The target is a surface-adhesin protein E-like domain-containing protein from a Burkholderiaceae bacterium, and the sequence shown may be one domain of it. The binder is a nanobody of 117 residues. Everything here, structures and outcomes alike, is computed; no assay has tested any of it.

Target sequence: MRYLNLIFLVFISSNVLSASWIEVGDAIYVDVNSIKKDKGLVFYSSLENMTTMGLNSVVVTHEANCAKRQVKELNILYYGQPMGQGELVEKKTLNNIKSIEPNTKKYYAMKFACQKAK

Starting nanobody sequence: DVQLVESGGGVVQPGGSLRLSCVASGYTISGNFMGWYRQAPGKEREKVAHIVDSRFIAYADSAKGRFTISRDESKNTVYLQMNSLRPEDTAAYYCRASAEGTPDYYWGQGTLVTVSS

Predicted complex (target, then binder):
Amino acid sequence: MRYLNLIFLVFISSNVLSASWIEVGDAIYVDVNSIKKDKGLVFYSSLENMTTMGLNSVVVTHEANCAKRQVKELNILYYGQPMGQGELVEKKTLNNIKSIEPNTKKYYAMKFACQKAK
Amino acid sequence: DVQLVESGGGVVQPGGSLRLSCVASGYTISGNFMGWYRQAPGKEREKVAHIVDSRFIAYADSAKGRFTISRDESKNTVYLQMNSLRPEDTAAYYCRASAEGTPDYYWGQGTLVTVSS
Repeated sequence: MRYLNLIFLVFISSNVLSASWIEVGDAIYVDVNSIKKDKGLVFYSSLENMTTMGLNSVVVTHEANCAKRQVKELNILYYGQPMGQGELVEKKTLNNIKSIEPNTKKYYAMKFACQKAK
Repeated sequence: DVQLVESGGGVVQPGGSLRLSCVASGYTISGNFMGWYRQAPGKEREKVAHIVDSRFIAYADSAKGRFTISRDESKNTVYLQMNSLRPEDTAAYYCRASAEGTPDYYWGQGTLVTVSS
């Protein structure tokens, strides 16, 4: 029983793709490997580094309605180092829907994810 | 080693045009963020334009309608075509690239643009 659980966990972890952060606006990144389309919605992770010291980062997971330019923020993850590195310091679960203003960091991230989703 | 080398700066009269070039070596520009920034004397550096690929281009309000960012992937070069130049466009112009996997940036040495009568 214990060995079956270990094998199951190992197989699951070996299928996880690492993040591939691409800058898509000034100082905002999208994980290209996080982009998924499901039931007409586009899911993606964005990242911004903290500007005070450049030592921390924030990852936000999103559910986008590309046609309405609306995004639901699902999770906010705070990391102890830039680029999503270091310890996960805090995680918050959200369900806020936001209309995305053109020419903002959030707009560039959504536009990139919506275009890359098939 | 990654290097970004700007060229094409100079002295031009108001209403004139210049084309800036940024040649990258040790870095493939295709599919990556490339930006043009400028810094006037006594001011903070500001974004002028950026390109991720041909479909994802943005301009600062001061540049819209006058400046065009483009790339030639076969020459690994990013351009800034500057038209209808004004004295307030006088600045050092810098090319910037994202470093993969880190928050670091690659910067060129800059090219000086002077717009004066």

Residues are numbered sequentially along each chain, not by an antibody numbering scheme. The site on the target combines a strand (Trp21 to Gly25), the neighbouring Asp26 and Ala27, Tyr29, a helix presenting Tyr108, Lys111, Phe112, Gln115 and Lys116, and a loop with Pro82 and Met83. It therefore offers acidic, basic and greasy patches side by side.

In the starting model, the binder's CDR1 residue Phe33 packs on target Glu23, Gly25 and Asp26. From CDR2, Val52 packs on Val24 and Phe112, Phe56 on the helix, and Asp53 forms a salt bridge with Lys116. In CDR3, Arg96 forms salt bridges with Glu23 and Asp26, and Pro103 packs on Pro82 and Met83. This design is the first parent.

## Trial 1: Arg96Lys and Thr102Met

Under Arg96Lys and Thr102Met, binding to the target is predicted to be far worse, so the parent stays. Both positions are in CDR3. In the parent, Arg96 forms salt bridges with target Glu23 and Asp26, while Thr102 only grazes Tyr29 and Met83. The variant has no reliable modelled pose, so its new contacts are unknown. Lys keeps the positive charge; a plausible inference is that it cannot replace Arg's broader charged group, though Met102 may share the blame.

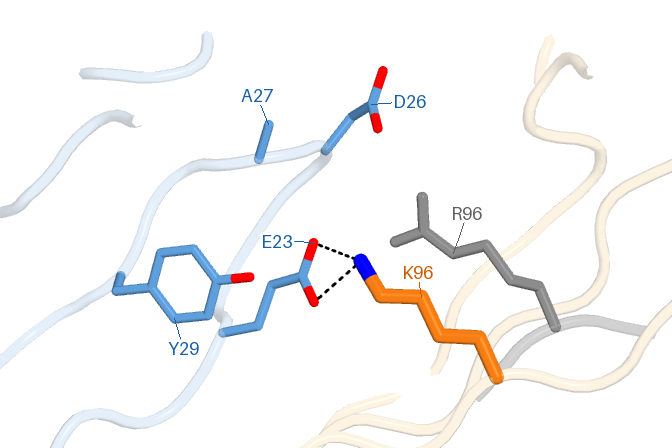
Arg96Lys near target Glu23, Asp26, Ala27 and Tyr29, with the old side chain in gray, the new one in orange and the target's residues in blue. Here and below, any dashes link polar atoms that lie close in one sampled model; the discussion ignores those that don't recur across predictions.

## Trial 2: Phe33Lys, Arg96Lys and Ser98Asp

For binding to the target, Phe33Lys, Arg96Lys and Ser98Asp together are predicted to be very harmful, and the parent is unchanged. Phe33 packs on target Glu23, Gly25 and Asp26; Arg96 pairs with the two acids; Ser98 packs on Glu23. None of these contacts can be followed into the variant, whose placement is not trustworthy. Asp98 would bring a negative charge towards Glu23, so repulsion is a likely contributor, but three changes at once hide their separate effects.

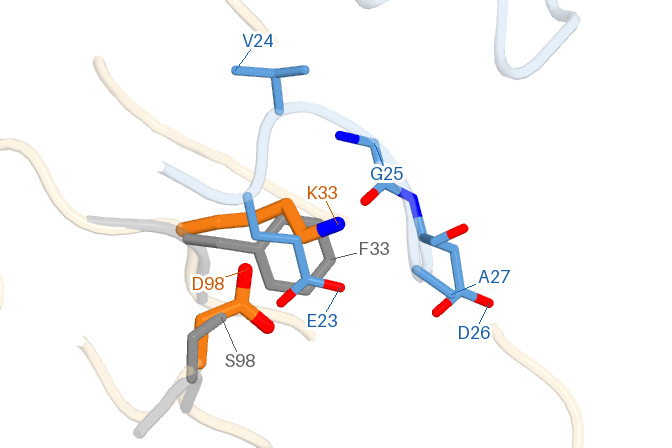
Phe33Lys and Ser98Asp, laid onto the earlier design's pose, near target Glu23, Val24, Gly25, Asp26 and Ala27.

## Trial 3: Phe33Leu, Ser98Trp and Tyr105Pro

Introduced into this binder, Phe33Leu, Ser98Trp and Tyr105Pro are a large predicted setback for binding; the parent remains. Phe33 and Ser98 both pack against target Glu23, and Tyr105, late in CDR3, lightly touches Glu23, Ala27 and Tyr29. The model offers no dependable pose for the variant. Trp is far larger than Ser, so it may not fit the space beside Glu23, but the trial cannot separate this from the other two substitutions.

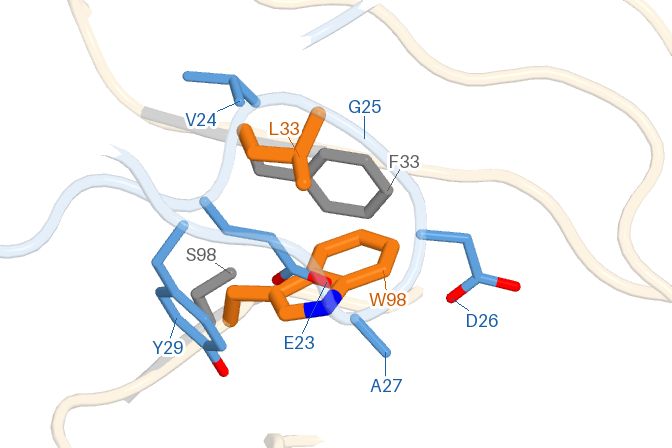
Phe33Leu and Ser98Trp, laid onto the earlier design's pose, near target Glu23, Val24, Gly25, Asp26, Ala27 and Tyr29.

## Trial 4: Phe33His and Gly101Met

Under Phe33His and Gly101Met, binding to the target is predicted to be far worse, and the parent carries on. Phe33 supplies CDR1 packing on target Glu23, Gly25 and Asp26; Gly101, in CDR3, makes slight contact with Met83. No credible pose emerges for the variant. His keeps a ring at position 33 but is more polar, while Met adds a long side chain where Gly has none. Either could plausibly disturb the fit, and the pair leaves the cause open.

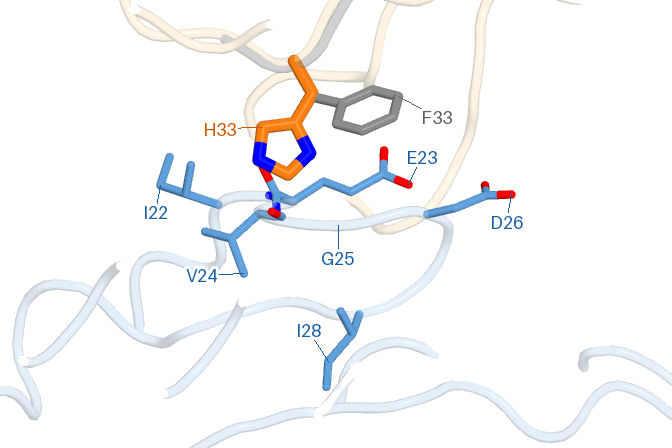
Phe33His, laid onto the earlier design's pose, near target Ile22, Glu23, Val24, Gly25, Asp26 and Ile28.

## Trial 5: Gly31Val, His50Thr and Thr102Ile

For binding to the target, Gly31Val, His50Thr and Thr102Ile are predicted to be very harmful, so none is kept. In the parent, His50 of CDR2 packs on target Tyr108. Gly31 sits lightly against Ile22, and Thr102 against Tyr29 and Met83. The variant's pose is too uncertain to read. Thr lacks the His ring, so weaker packing against Tyr108 is one reasonable inference, though not one this combination can prove.

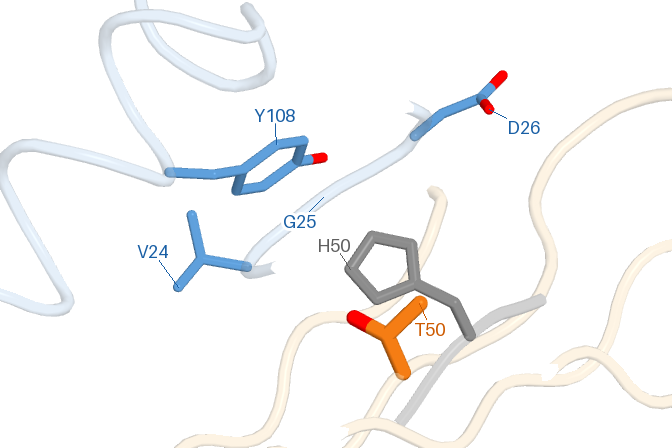
His50Thr near target Val24, Gly25, Asp26 and Tyr108.

## Trial 6: Val52Ala and Gly101Asn

Introduced into this binder, Val52Ala and Gly101Asn are a large predicted setback for binding, and the parent stands. Val52, in CDR2, packs on target Val24 and Phe112, a greasy pair. Gly101 makes only minor contact with Met83. Again the variant cannot be placed with confidence. Ala is smaller than Val and offers less greasy surface, which may weaken this patch; Asn101 cannot be judged separately.

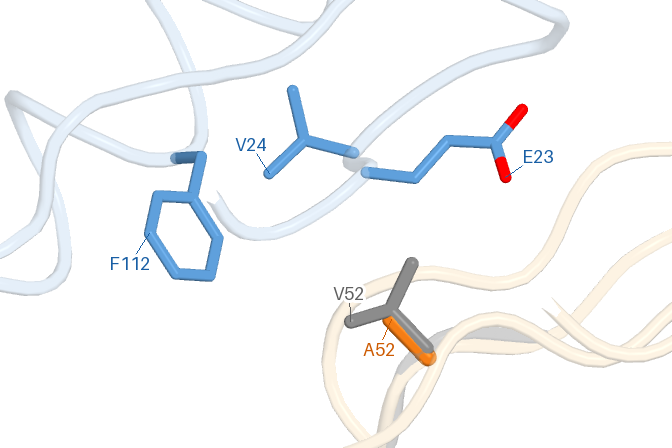
Val52Ala, laid onto the earlier design's pose, near target Glu23, Val24 and Phe112.

## Trial 7: Phe33Leu, Arg55Gly and Ser98Arg

Under Phe33Leu, Arg55Gly and Ser98Arg, binding to the target is predicted to be far worse; the parent is retained. Phe33 and Ser98 pack on target Glu23, and Arg55 of CDR2 lightly contacts Lys111 and Gln115. The variant lacks a pose worth interpreting. By charge alone, Arg98 should suit Glu23, so charge does not explain this result. The greater bulk of Arg at position 98 is a possible factor.

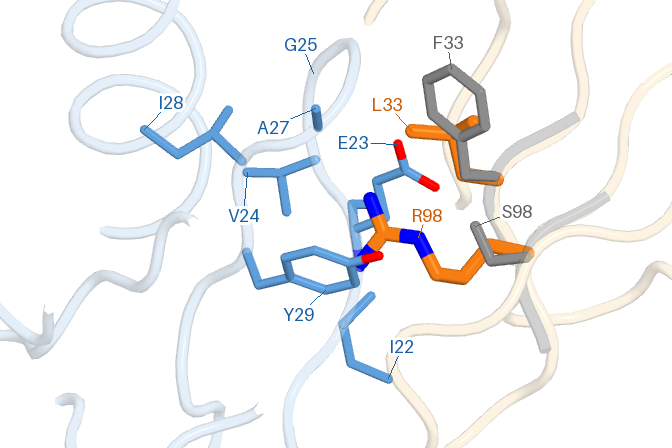
Phe33Leu and Ser98Arg, laid onto the earlier design's pose, near target Ile22, Glu23, Val24, Gly25, Ala27, Ile28 and Tyr29.

## Trial 8: Val52Ile and Arg96Lys

For binding to the target, Val52Ile and Arg96Lys are predicted to be very harmful, leaving the parent in place. Val52 packs on target Val24 and Phe112, and Arg96 forms its salt bridges with Glu23 and Asp26. What replaces these contacts is unclear, because the variant has no secure pose. Ile is greasy like Val but slightly larger, so a tight fit at position 52 is possible. Lys96 is an equally open suspect.

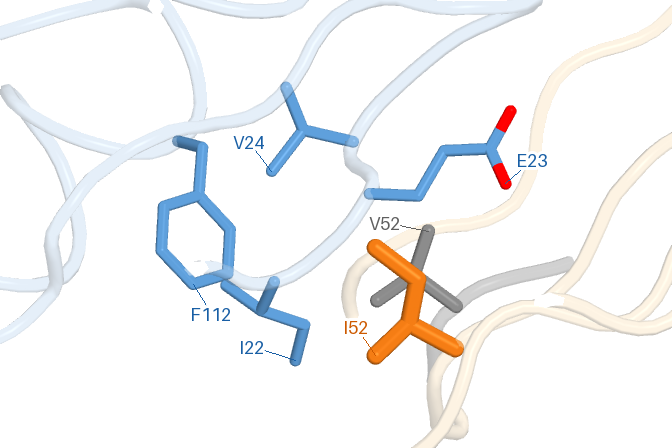
Val52Ile near target Ile22, Glu23, Val24 and Phe112.

## Trial 9: Phe56Ile and Thr102Ile

Introduced into this binder, Phe56Ile and Thr102Ile are a large predicted setback for binding, and the parent persists. Phe56, in CDR2, packs across target Lys111, Phe112 and Gln115 on the helix; Thr102 lightly meets Tyr29 and Met83. The modelling does not settle on a position for the variant. Ile is greasy but lacks an aromatic ring, so it may cover the helix less well. The change at position 102 clouds that reading.

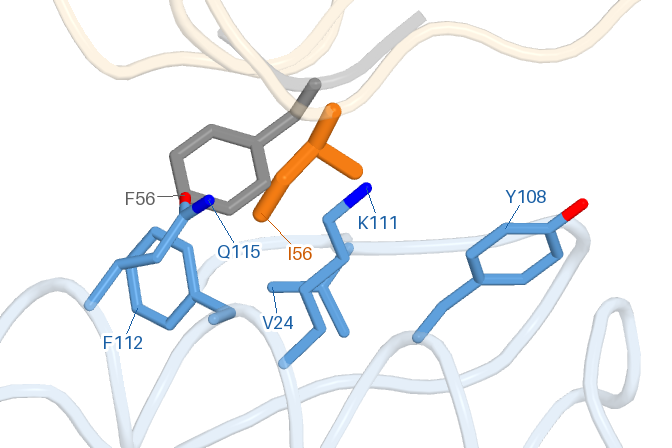
Phe56Ile near target Val24, Tyr108, Lys111, Phe112 and Gln115.

## Trial 10: Arg55Glu and Thr102Ser

Under Arg55Glu and Thr102Ser, binding to the target is predicted to be better, so both substitutions carry forward in a new parent. Arg55 lightly contacts target Lys111 and Gln115; Glu55 keeps only the slight touch on Gln115. Ser102 retains Thr102's light contacts with Tyr29 and Met83. Few contacts change, so they explain little. One inference is electrostatic: replacing a positive charge with a negative one should suit a helix carrying Lys111 and Lys116.

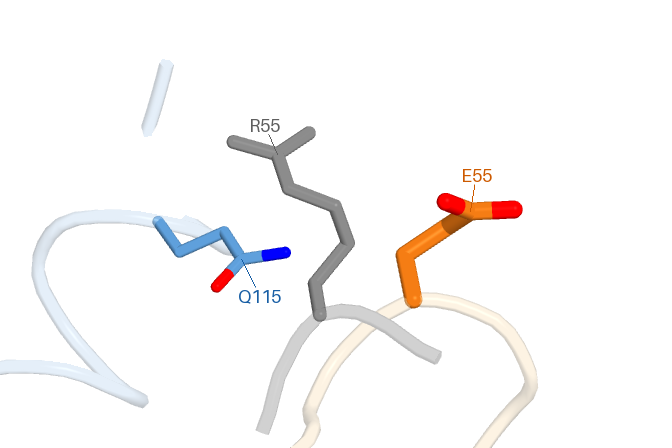
Arg55Glu near target Gln115.

## Trial 11: Phe33Thr and Tyr105Phe

For binding to the target, Phe33Thr and Tyr105Phe are predicted to be very harmful, and the parent keeps its place. In this parent, Phe33 packs on target Glu23 and Gly25, and Tyr105 makes light contact with Glu23, Ala27 and Tyr29. No trustworthy pose shows what the new residues do. Thr has much less surface than Phe for packing, a possible reason, but the result belongs to the pair.

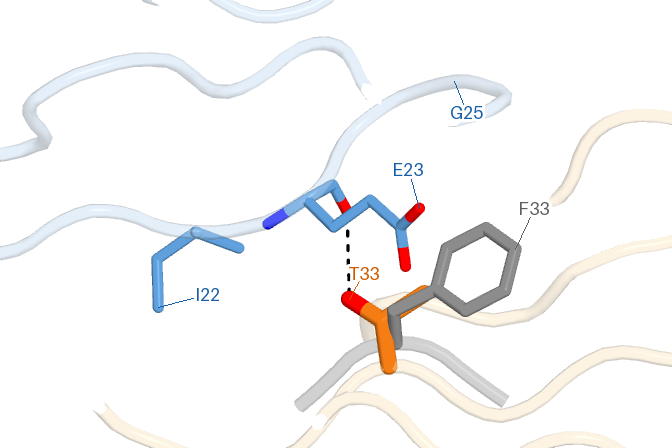
Phe33Thr near target Ile22, Glu23 and Gly25.

## Trial 12: Asn32Leu and Phe33Thr

Introduced into this binder, Asn32Leu and Phe33Thr are a predicted improvement for binding, and both enter the new parent. Asn32's faint contact with target Ile22 disappears, with no steady contact from Leu32. Phe33 had packed on Glu23 and Gly25; Thr33 still packs on Glu23, and its side chain hydrogen-bonds to that residue's backbone. Elsewhere, Tyr105 gains a hydrogen bond to Glu23. Thr's small, polar side chain plausibly helps here, but Trial 11 shows that Phe33Thr depends on its company.

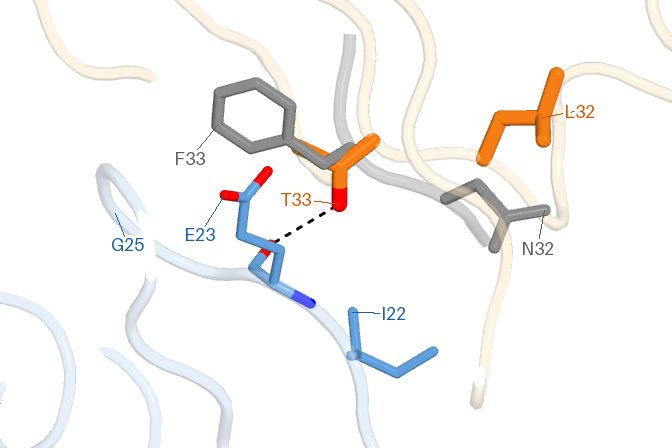
Phe33Thr and Asn32Leu near target Ile22, Glu23 and Gly25.

## Trial 13: Phe56Asn and Ala58Val

Under Phe56Asn and Ala58Val, binding to the target is predicted to be far worse, so the parent holds. Phe56 packs on target Val24, Lys111 and Phe112; Asn56 packs only on Phe112 while hydrogen-bonding to Gln115. Val58 keeps Ala58's packing on Tyr108. Binder Lys47 gains a salt bridge with Asp26, but Glu100 loses its packing on Ser20 and Ile22, and Gly101 its backbone hydrogen bond with Trp21. Small, polar Asn probably cannot replace Phe's broad aromatic surface.

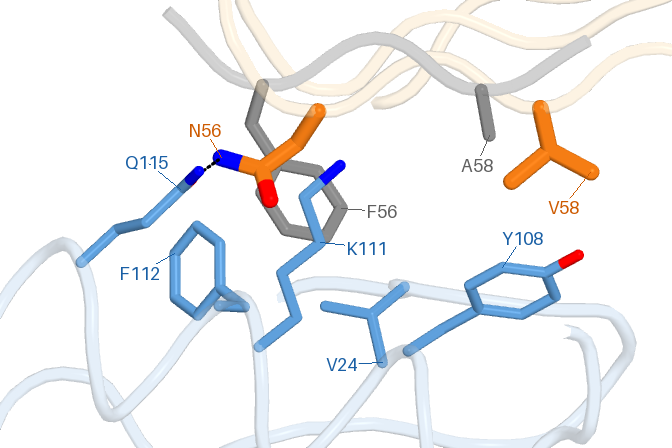
Phe56Asn and Ala58Val near target Val24, Tyr108, Lys111, Phe112 and Gln115.

## Trial 14: Ser102Gln and Tyr105Phe

For binding to the target, Ser102Gln and Tyr105Phe are predicted to be very harmful, and the parent does not change. Ser102 lightly touches target Tyr29 and Met83, while Tyr105 packs on and hydrogen-bonds to Glu23. The variant's arrangement cannot be modelled reliably. Gln is considerably larger than Ser and may fit this part of CDR3 less easily. Phe105 lacks Tyr's hydroxyl, but its own effect remains unresolved.

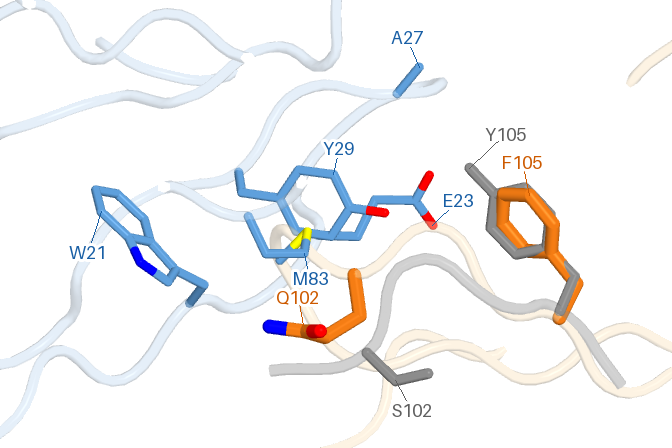
Tyr105Phe and Ser102Gln, laid onto the earlier design's pose, near target Trp21, Glu23, Ala27, Tyr29 and Met83.

## Trial 15: Glu100Pro, Gly101Asn and Tyr105Phe

Introduced into this binder, Glu100Pro, Gly101Asn and Tyr105Phe are a predicted improvement for binding, and all three join the new parent. Pro100 keeps the packing on target Ile22 but not Ser20. Asn101 packs on Ser20, preserves Gly101's backbone hydrogen bond with Trp21 and adds one from its side chain to Trp21's backbone. Phe105 loses Tyr105's hydrogen bond to Glu23 but packs on Glu23 and Ala27.

Nearby, Lys47 gains a salt bridge with Asp26 and a hydrogen bond to Tyr108, and His50 packs on Gly25; Tyr37 loses its hydrogen bond to Asp26. Asn101's extra hydrogen bond, impossible for Gly's missing side chain, may contribute, but the three effects are not separated.

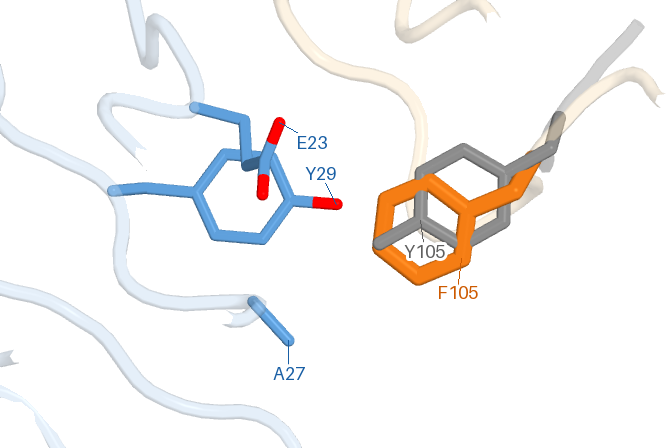
Tyr105Phe near target Glu23, Ala27 and Tyr29.

## Trial 16: Val52Leu, Glu55Ser and Ala58Glu

Under Val52Leu, Glu55Ser and Ala58Glu, binding to the target is predicted to be far worse, and the parent is kept. Val52 packs on target Val24 and Phe112; Leu52 packs on Ile22 and Phe112 instead. Ser55 gains a backbone hydrogen bond to Gln115, and Glu58 keeps the packing on Tyr108 while adding a salt bridge with Lys111. Against these gains, Thr33 stops packing on Glu23 and Pro100 on Ile22. Leu's larger size may disturb the fit around position 52, though the contacts explain the large drop only partly.

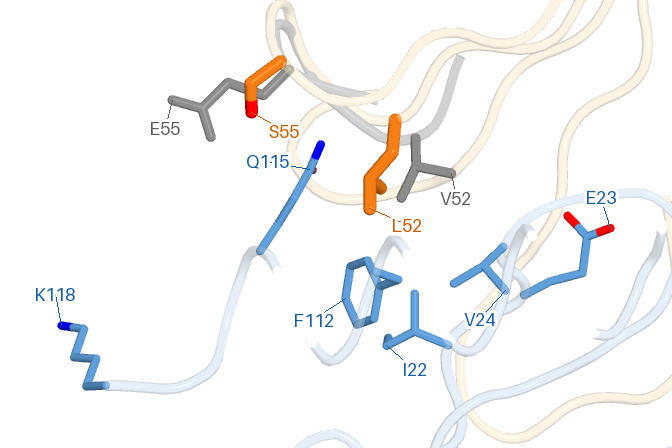
Val52Leu and Glu55Ser near target Ile22, Glu23, Val24, Phe112, Gln115 and Lys118.

## Trial 17: Ser102Tyr and Phe105Leu

For binding to the target, Ser102Tyr and Phe105Leu are predicted to be harmful, so the parent stays in use. Ser102's backbone hydrogen bond to target Tyr29 gives way to slight contact between Tyr102 and Tyr29 and Met83. Phe105 packs on Glu23 and Ala27; Leu105 only skims Glu23. Tyr37 regains contact with Asp26, and Asn101 hydrogen-bonds to Ala19's backbone, but Lys47 loses its bond to Tyr108, His50 its packing on Gly25 and Val52 its packing on Val24. Leu's lack of an aromatic ring may explain part of the decline.

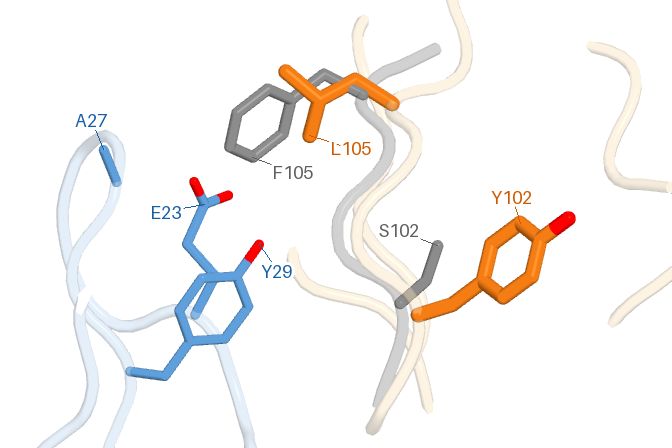
Phe105Leu and Ser102Tyr near target Glu23, Ala27 and Tyr29.

## Trial 18: Phe56Leu and Phe105Leu

Introduced into this binder, Phe56Leu and Phe105Leu are a predicted setback for binding, and the parent endures. Phe56 packs on target Tyr108, Lys111 and Phe112; Leu56 loses Tyr108. Leu105 again has only slight contact with Glu23 in place of Phe105's packing on Glu23 and Ala27. Tyr37 gains contacts with Asp26, while Lys47 loses its hydrogen bond to Tyr108 and His50 its packing on Gly25. Replacing two aromatic rings with smaller side chains plausibly costs packing, but their shares are unknown.

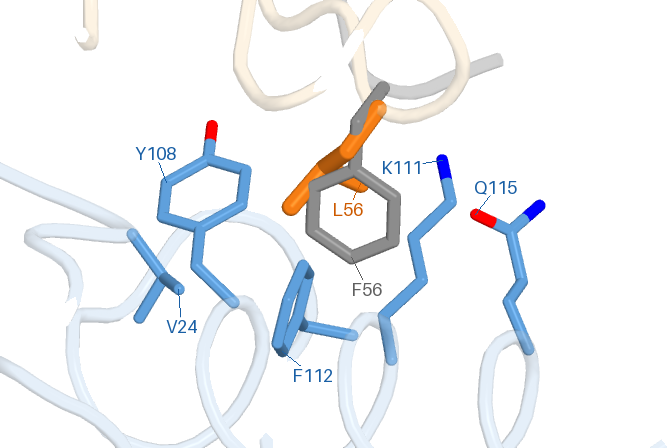
Phe56Leu near target Val24, Tyr108, Lys111, Phe112 and Gln115.

## Trial 19: Phe56Trp, Ser102Asn and Phe105Val

Under Phe56Trp, Ser102Asn and Phe105Val, binding to the target is predicted to be far worse, and the parent remains the reference. Trp56 packs on target Lys111, Phe112 and Gln115 but not Tyr108. Asn102 lacks Ser102's backbone hydrogen bond to Tyr29, and Val105 barely reaches Glu23. Tyr37 and Ser98 gain contacts with Asp26 and Glu23 respectively, yet Thr33 loses its packing on Glu23, and His50 its packing on Gly25 and Tyr108. Trp is aromatic but larger than Phe, so size may matter at position 56 as well as the ring.

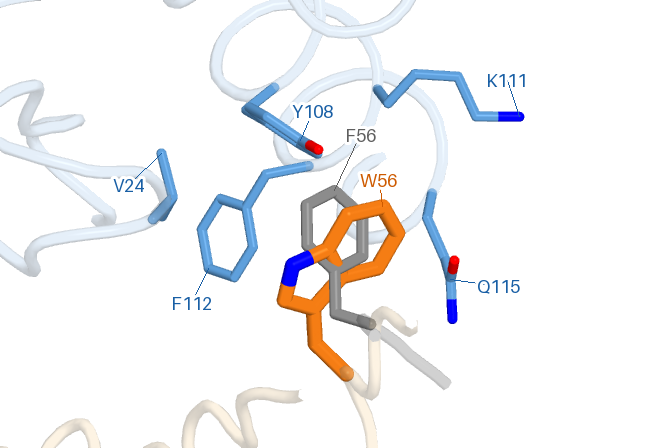
Phe56Trp near target Val24, Tyr108, Lys111, Phe112 and Gln115.

## What this target wants from a binder

The overall best is the parent set in Trial 15, predicted to bind far better than the starting design. It carries Asn32Leu, Phe33Thr, Arg55Glu, Glu100Pro, Gly101Asn, Thr102Ser and Tyr105Phe.

Final nanobody sequence: DVQLVESGGGVVQPGGSLRLSCVASGYTISGLTMGWYRQAPGKEREKVAHIVDSEFIAYADSAKGRFTISRDESKNTVYLQMNSLRPEDTAAYYCRASAPNSPDFYWGQGTLVTVSS

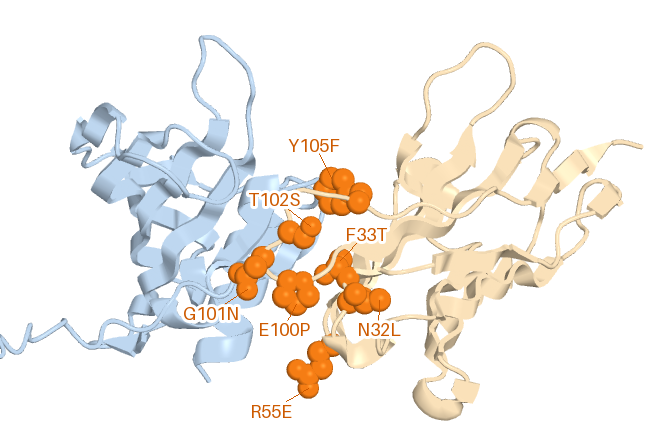
The whole final complex, with the target in pale blue, the binder in pale orange and the side chains that differ from the start shown as orange spheres.

Against the target's helix, the predictions favor an aromatic Phe at position 56: Ile, Asn, Leu and Trp all appear in lower-ranked variants. Val52 fits the greasy patch of Val24 and Phe112, and Ala, Ile and Leu there all accompany large declines. His50 and Ala58 pack on Tyr108, and Asp53 pairs with Lys116. Glu55 appears in the best design, consistent with a preference for negative charge near the helix's lysines.

Against the acidic strand edge, the predictions favor Arg96, whose salt bridge with Glu23 persists; every variant with Lys there does far worse, though always alongside other changes. Lys47 pairs with Asp26. Small Ser98 is best left alone, since Asp, Trp and Arg all coincide with large declines. Thr33 works with Leu32, but not in the one trial that pairs it with Phe105 while Asn32 is still present.

In CDR3, Asn101 bonds to Trp21, and Ser102 offers a backbone hydrogen bond to Tyr29. Larger residues at 102 (Met, Ile, Gln, Tyr, Asn) all sit in poorer variants. Phe105 suits Glu23 and Ala27 in the final setting, whereas Leu and Val make weaker contact. Because every trial combines substitutions, these are preferences to test singly, not settled rules.